The chemical problem at this site is one of mixed character: the surface is built mostly from loops, and it sets methionine and aromatic side chains among charged groups and exposed backbone. The target is an NmrA-like domain-containing protein from leotiomyceta, and its partner is a 64-residue minibinder. All structures and binding outcomes here are computed predictions, and none comes from an experiment.

Target sequence: MGYILYLVTYDRGTYLNTGKSKPYHWSFFIQKEIKSAVNLGIAHQLRGMPGAFFYKGPEEMDLNESGPLKEELQIGEVDAAKLDLVHERLKECGIDAVESSGWNCQDWALEGLEKLRAEGFVDETYTQEVVRNWLKEK

Starting binder: MPRRLSAEEGERRFREKVERMLDRLDEAGIGVDDPELALRILADYAMEGFDEMLREVLEERRRR

In silico complex, binder last:
């Protein structure tokens, strides 16, 4: 039995000092159960801030209460028996510790996408370029 | 080689950075008397969707 794998985005609003839009936050979401007002699953995302980013591991959540959700892109499927493998592969992603590098959660998610693709969880049509172009405009 | 951090070590470093930023806000006269302003200033640095973690740190700090 497989669970749908999503890449989801959140609107972060604007910076206080410049008024410019913040880059959207990107997260993986593995949907386990969806009912009326509830969308339960497992999120995998980068947390923290520049210079102090971290990956907390799997986070069970209701996506409908997770924040200012913007988009949900269905990118593939994960067998229920392989949920731990998702965690193991995403732990292998590099995390930039340089505060001024400009690296953020989107860069982490793009590397994560490749790790998950290598396990066969990602539909072959969702190349890194396709995903980047689709999500960049949103 | 890129550095790999455990989840626990990463969260610890994040909380320490938040503590340092709050210390600087106290030194600048903003202090913890206005936690909503402190949260807004910190949120410019933090990644999306993590206001709850920032509030947790602020609450823990105020109780010490």
């Amino acid at each position: 039995m497989g669970y749908i794998l999503y890449l989801v985005t959140y609107d972060r609003g604007t910076y206080l000092n410049t008024g410019k839009s913040k880059p959207y936050h990107w997260s993986f979401f593995i949907q386990k159960e969806i009912k009326s007002a509830v969308n339960l699953g497992i999120a995998h995302q980068l947390r923290g801030m520049p210079g102090a980013f971290f990956y907390k591991g799997p986070e069970e959540m209701d996506l409908n209460e997770s924040g200012p959700l913007k988009e949900e892109l269905q990118i593939g499927e994960v067998d229920a028996a392989k949920l731990d493998l998702v965690h193991e592969r995403l732990k292998e992603c590099g995390i930039d510790a340089v505060e001024s590098s400009g690296w953020n959660c989107q860069d982490w998610a793009l590397e994560g996408l490749e790790k998950l693709r290598a396990e066969g969880f990602v539909d072959e049509t969702y190349t890194q370029e396709v995903v980047r172009n689709w999500l960049k405009e949103k | 080689m890129p550095r790999r951090l455990s989840a626990e070590e990463g969260e610890r470093r994040f909380r320490e950075k938040v503590e340092r930023m709050l210390d600087r806000l106290d030194e600048a006269g903003i202090g913890v008397d206005d936690p909503e302003l402190a949260l807004r200033i910190l949120a410019d640095y933090a990644m999306e969707g993590f206001d709850e973690m920032l509030r947790e740190v602020l609450e823990e700090r105020r109780r010490r």

The start is the initial running best. Its first helix lies against target G48, M49, A52 and F54, its second reaches target Y15, L16 and K22, and the following loop runs past target R12, H25 and F53.

The first candidate makes the binder replacements F14R, K17H and R40N, and is predicted to bind more weakly. It has no reliable pose, so the new contacts are unknown. F14 originally rests on target G48, M49 and F54, K17 forms a salt bridge with target E99, and R40 only grazes target L16. Putting charge on a nonpolar patch and giving up an ion pair are both plausible costs, but they cannot be separated.

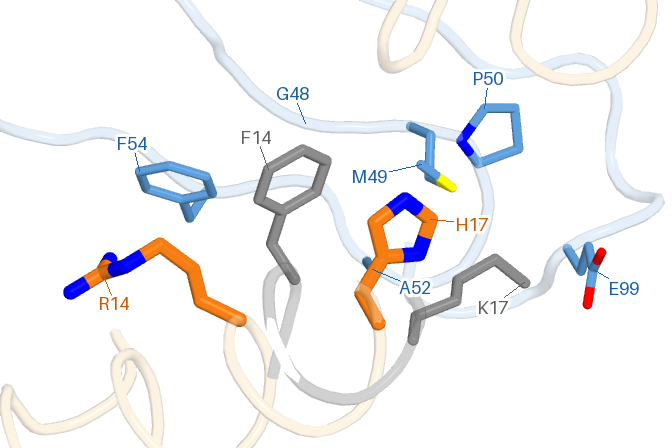
Binder K17H and F14R, overlaid on the earlier pose near target M49, F54 and E99, with old side chains gray, new ones orange and target residues blue. In every panel, a dashed line is a polar contact in that particular model; some don't hold up in repeat predictions, and the text doesn't count them.

After V18D and E48Q, modelled binding moves downward relative to the running best, again without a trustworthy pose. In the start, V18 skims target M49 and E48 lies against target Y10 and H25. Aspartate may sit poorly beside methionine and is a weak helix former, though the glutamine could also be responsible.

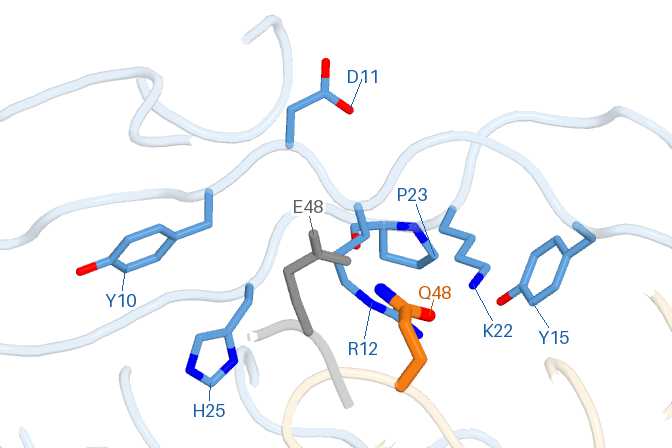
Binder E48Q, overlaid on the earlier pose near target Y10, R12 and H25.

The computed outcome for G10D with D44I is a loss, with the placement uncertain. G10 hardly reaches target F54, whereas D44 touches target Y15 and L16, hydrogen-bonds to the L16 backbone and pairs with target K22. Isoleucine can make neither polar interaction, which may matter, as may the new charge near target F54.

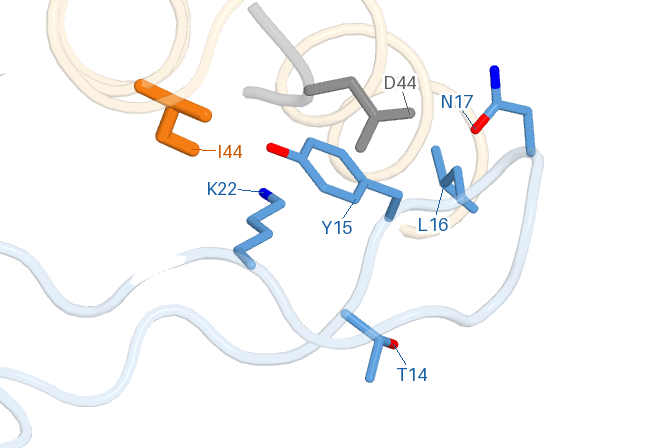
Binder D44I, overlaid on the earlier pose near target Y15, L16 and K22.

Predicted affinity is compromised for F14H with I41L, and the model settles on no dependable pose. I41 has only a glancing contact with target L16, so suspicion falls on exchanging F14 for a smaller, more polar ring beside target M49 and F54. That remains an inference.

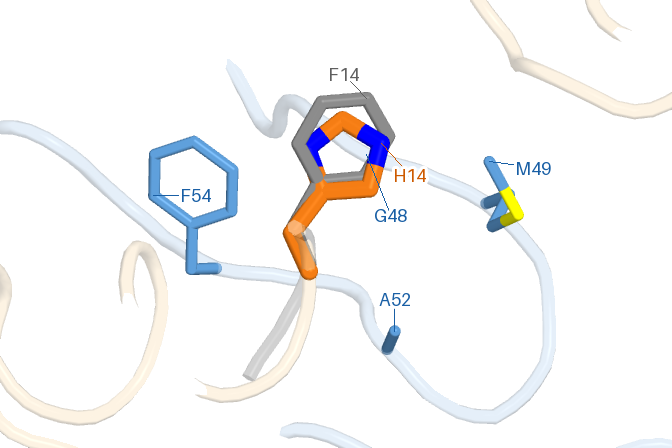
Binder F14H near target G48, M49, A52 and F54.

The candidate carrying D44L, A46E and F50K has a modelled grip no tighter or looser than before. L44 keeps only the contact with target L16, E46 trades a backbone hydrogen bond to target R12 for contact with Y15, and K50 leaves target R47 to hydrogen-bond to the backbone of S66. The pose shifts: binder M47 loses its backbone bond to target G48, while binder R3 and L5 gain backbone bonds to target A97 and I95. Gains may offset losses here, so this says little about leucine 44 in the original pose. The start remains the running best.

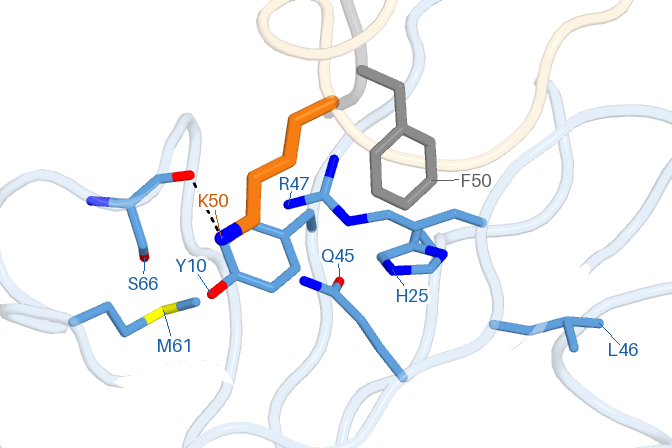
Binder F50K near target R47, M61 and S66.

The A46L candidate is expected to bind about as tightly as the running best, and is not kept. Both residues hydrogen-bond to target R12 through the backbone, which probably explains why the larger side chain changes little.

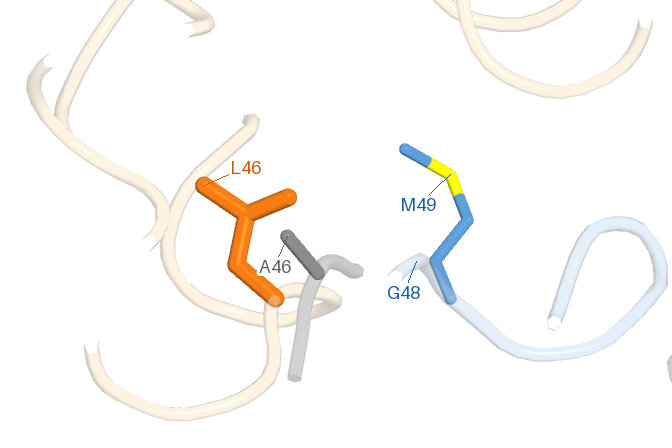
Binder A46L near target G48 and M49.

Following P2K and L5I, the binder is predicted to bind more strongly. P2 has no persistent contact, but K2 lies along target G94, I95, D96 and W103 and forms a salt bridge with target E111. Lysine suits such a spot, offering a hydrocarbon stem to the surface and a charged tip to the acid. I5 meets target I95, where L5 only brushed target F53. Either may contribute, and both are carried forward.

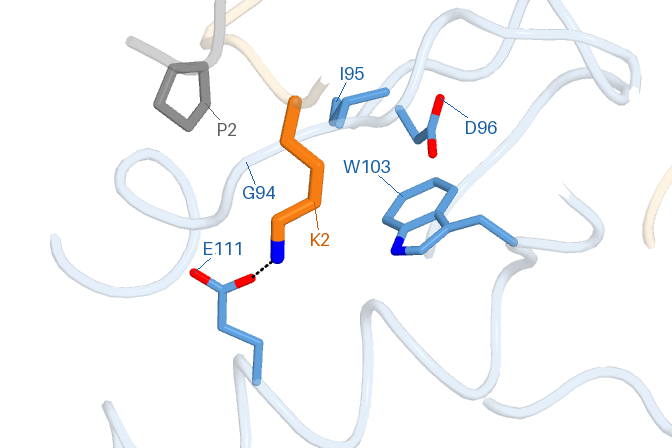
Binder P2K near target I95, D96, W103 and E111.

With M47Y, computed binding moves neither up nor down. Methionine already contacts target R12, F53 and C105 and shares a backbone hydrogen bond with target G48. Tyrosine keeps these and adds target H25, apparently too little to matter in this setting. M47 stays.

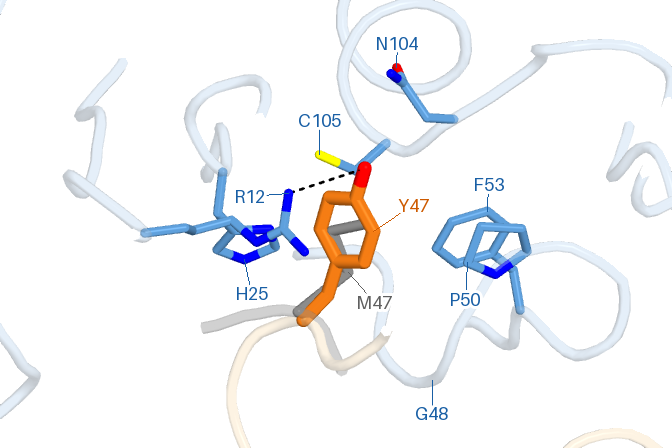
Binder M47Y near target R12, H25, F53 and C105.

The predicted outcome for M53L is a wash. Leucine gives up methionine's contact with target F54, and hydrogen bonds from binder R4 to target E92 and from binder A43 to target K22 also disappear. These contacts seem individually dispensable, but the replacement is not adopted.

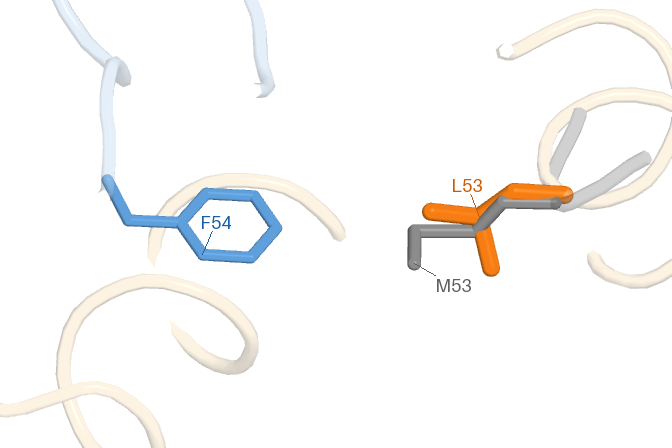
Binder M53L beside target F54.

Modelled affinity is improved for R3E, I41F and E48P together. E3 retains the backbone hydrogen bond to target I95, and F41 has no lasting contact where I41 grazed target L16. P48 still meets target H25 and adds a backbone hydrogen bond to target R47. Binder F50 gains contact with target M49, while D44 loses its salt bridge to target K22. Proline may steady the loop by restricting its backbone, but its share is not isolated. All three enter the running best.

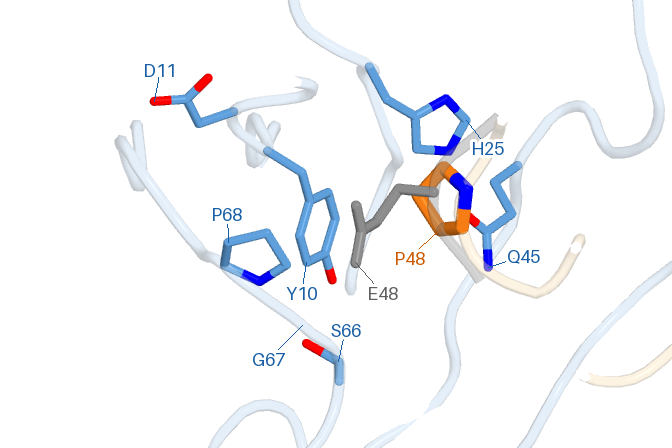
Binder E48P near target Y10, H25 and Q45.

On this new background, M47Y gives a predicted grip tighter than before. Methionine here touches target R12, G48 and F53. Tyrosine hydrogen-bonds to R12, contacts target R12, H25, P50, F53 and C105, and makes a backbone bond with G48. Binder P48 exchanges its bond to target R47 for one to G48, and reaches target Q45. The same replacement was neutral earlier, so its value depends on context, perhaps because the neighboring proline positions the ring. Y47 is kept.

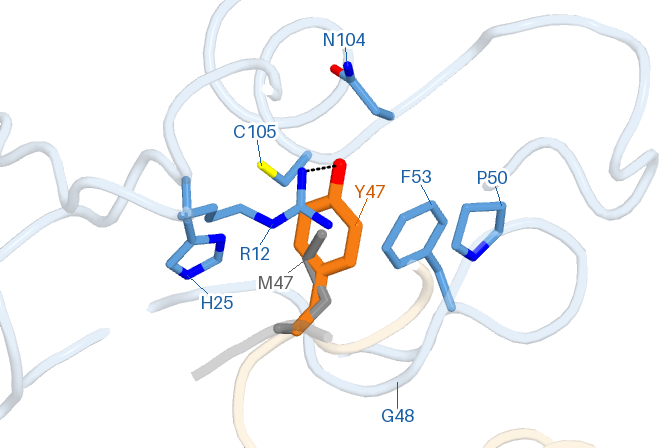
Binder M47Y among target R12, H25, P50, F53 and C105.

The E16R candidate is computed to bind more tightly than the running best, and takes its place. Neither side chain maintains contact with the target, and the only new feature, binder R4 approaching the like charge of target K115, would ordinarily be unfavorable. The contacts do not explain this gain.

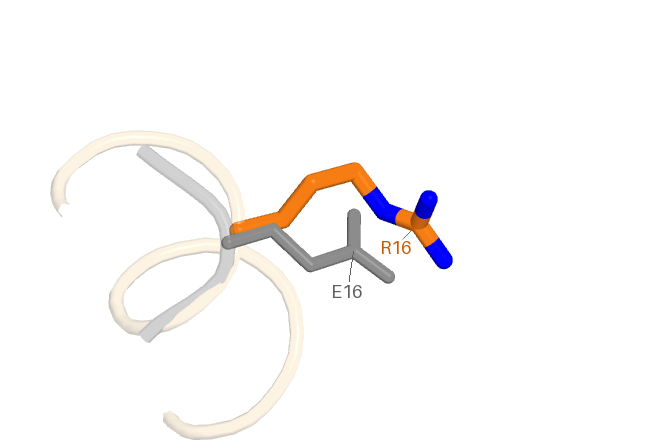
Binder E16R, with no target residue close enough to be drawn.

Following Y45Q, the binder is predicted to bind far more weakly. Tyrosine rests on target M49, whereas glutamine only skims target R12, M49 and P50. Binder Y47 also loses its hydrogen bond to R12 and its contact with P50. Aromatic rings pair well with methionine, and this one probably supports the adjoining loop as well.

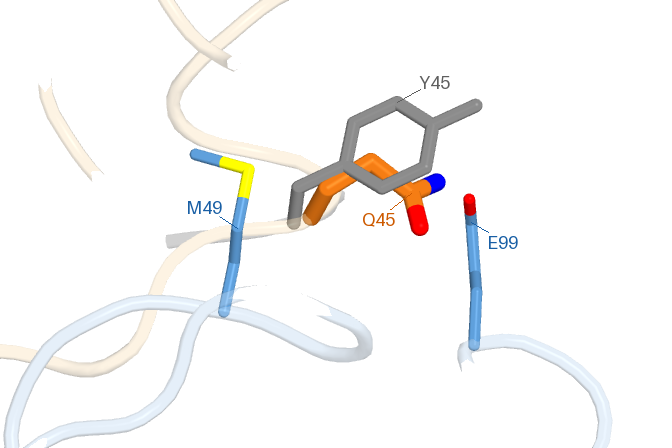
Binder Y45Q near target M49 and E99.

After K17A and Y47E, modelled binding moves sharply downward. A17 scarcely reaches target M49 and A52 and cannot keep the salt bridge to target E99. E47 pairs with target R12, hydrogen-bonds to H25 and still touches F53, but loses target P50, C105 and the backbone bond to G48. The new polar contacts evidently do not cover the combined losses at the two positions.

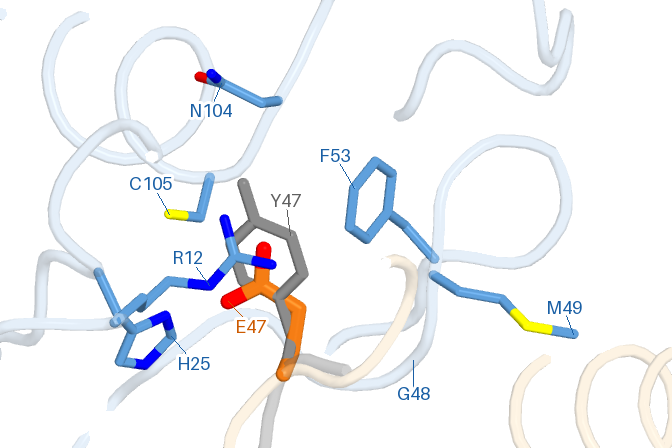
Binder Y47E near target R12, H25 and F53.

The computed outcome for E11P, K17R and M21A is a loss. P11 still touches target F54. R17 preserves the salt bridge to target E99 and adds a hydrogen bond to the backbone of target P50, and binder R24 also pairs with E99. However, A21 no longer reaches target M49, and binder A7 and F14 lose target K56 and A52. A helix disturbed by proline, or less cover over M49, could outweigh the added polar contacts. Arginine itself cannot be judged here.

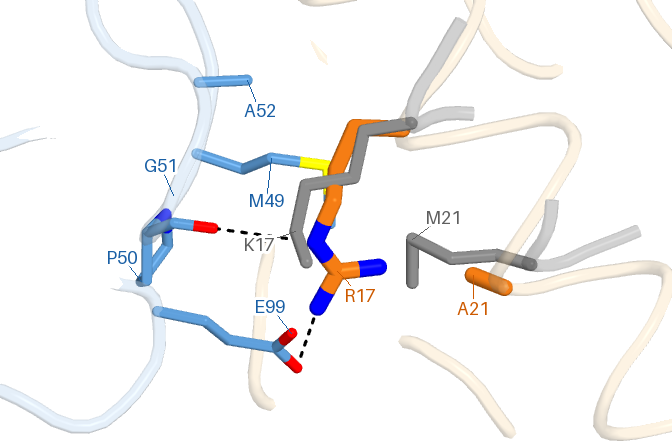
Binder K17R and M21A near target M49, P50 and E99.

Predicted affinity is compromised for Y47G. Glycine keeps only a faint contact with target R12, giving up the ring's contacts, the hydrogen bond to R12 and the backbone bond to target G48. Binder D44 also loses its backbone bond to R12. This single replacement suggests that the side chain both fills the space and holds the loop in place.

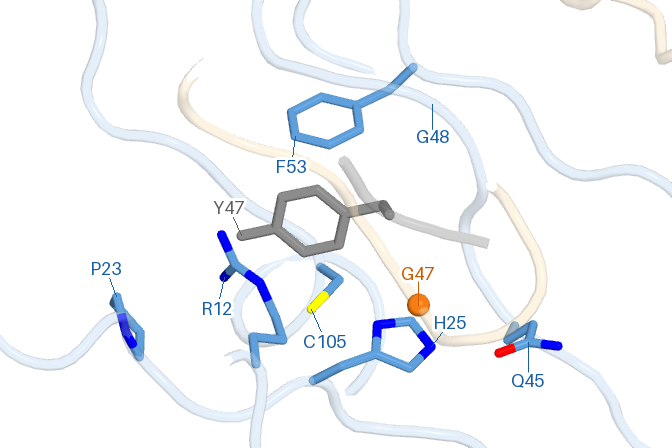
Binder Y47G near target R12, H25, F53 and C105.

The candidate with Y45P and Y47E has a modelled grip far looser than before. P45 still touches target M49. E47 forms a salt bridge with target R12, hydrogen-bonds to H25, and retains F53, C105 and the backbone bond to G48. Yet binder A43 and D44 lose their backbone bonds to target K22 and R12. Proline may distort the end of the helix, and burying a carboxylate is costly, so a well-populated interface can still fare badly.

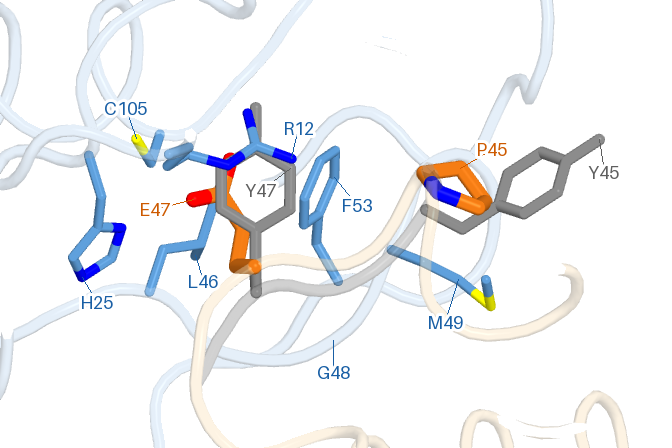
Binder Y47E and Y45P near target R12, H25, M49 and F53.

The D44Y candidate is expected to bind far less tightly than the running best. Aspartate here contacts target Y15 and L16, hydrogen-bonds to the L16 backbone, pairs with target K22 and bonds through its own backbone to target R12. Tyrosine keeps only Y15, and binder P48 loses target Q45 and G48. In this pose a compact hydrogen-bond acceptor appears to fit where a bulky ring does not.

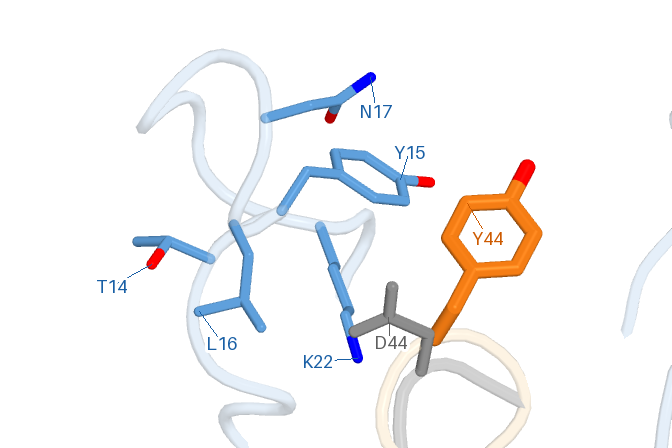
Binder D44Y near target Y15, L16 and K22.

Following V18I and L58I, the binder is predicted to bind more strongly, and both are kept. Neither position holds a contact with the target before or after. Elsewhere, binder K2 gains contact with target W103 and binder E52 pairs with target R47, while the salt bridge from D44 to target K22 disappears. Altered packing within the binder is a possible cause, but the contacts do not establish it.

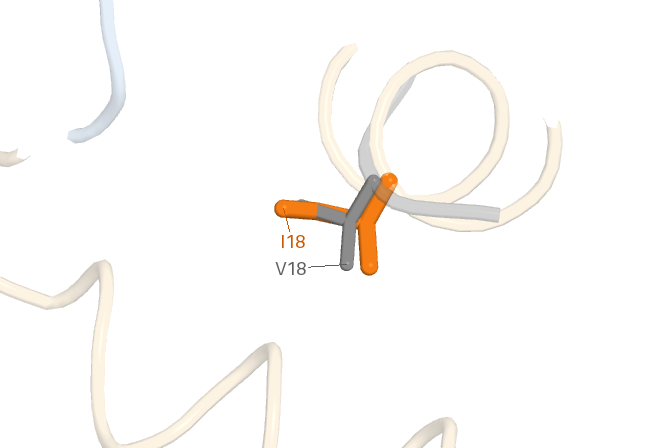
Binder V18I, with no target residue close enough to be drawn.

This candidate is the best overall, with a confidently modelled interface and predicted binding far better than the start. It carries P2K, E3 in place of R3, L5I, E16R, V18I, I41F, M47Y, E48P and L58I.

Final binder: MKERISAEEGERRFRRKIERMLDRLDEAGIGVDDPELALRFLADYAYPGFDEMLREVIEERRRR

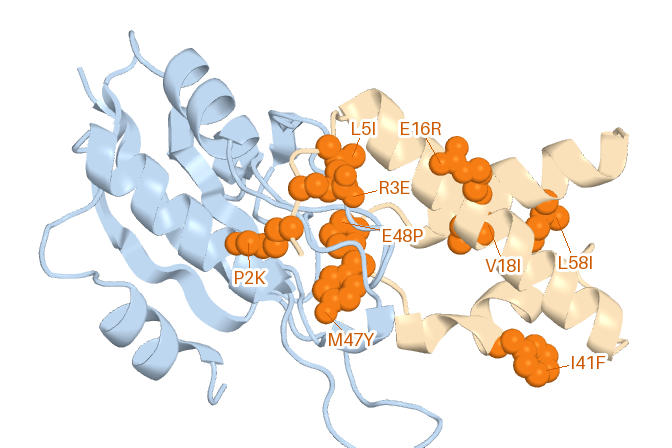
The final complex, with the target pale blue, the binder pale orange and side chains that differ from the start as orange spheres.

For this target, the predictions favor aromatic and nonpolar cover around M49, edged by well-placed polar groups. The clearest preferences are at binder positions 44, 45 and 47: a compact aspartate beside the target's L16 backbone, tyrosine against target M49, and tyrosine among target R12, H25, P50, F53 and C105, the last paying off in a background that includes P48. The salt bridge from D44 to target K22 seems optional, since it lapses in improved candidates.

On evidence from combined replacements only, the predictions also favor binder F14 and M21 over target M49, K17 near target E99, and K2 and I5 along target I95, with the lysine reaching target E111. They disfavor tyrosine at binder position 44, glutamine at 45 and glycine at 47, and less certainly glutamate at 47, polar residues at 14 and proline within the contacting helices. Extra salt bridges do not rescue the candidates that give up ring contacts or backbone hydrogen bonds in the central loop.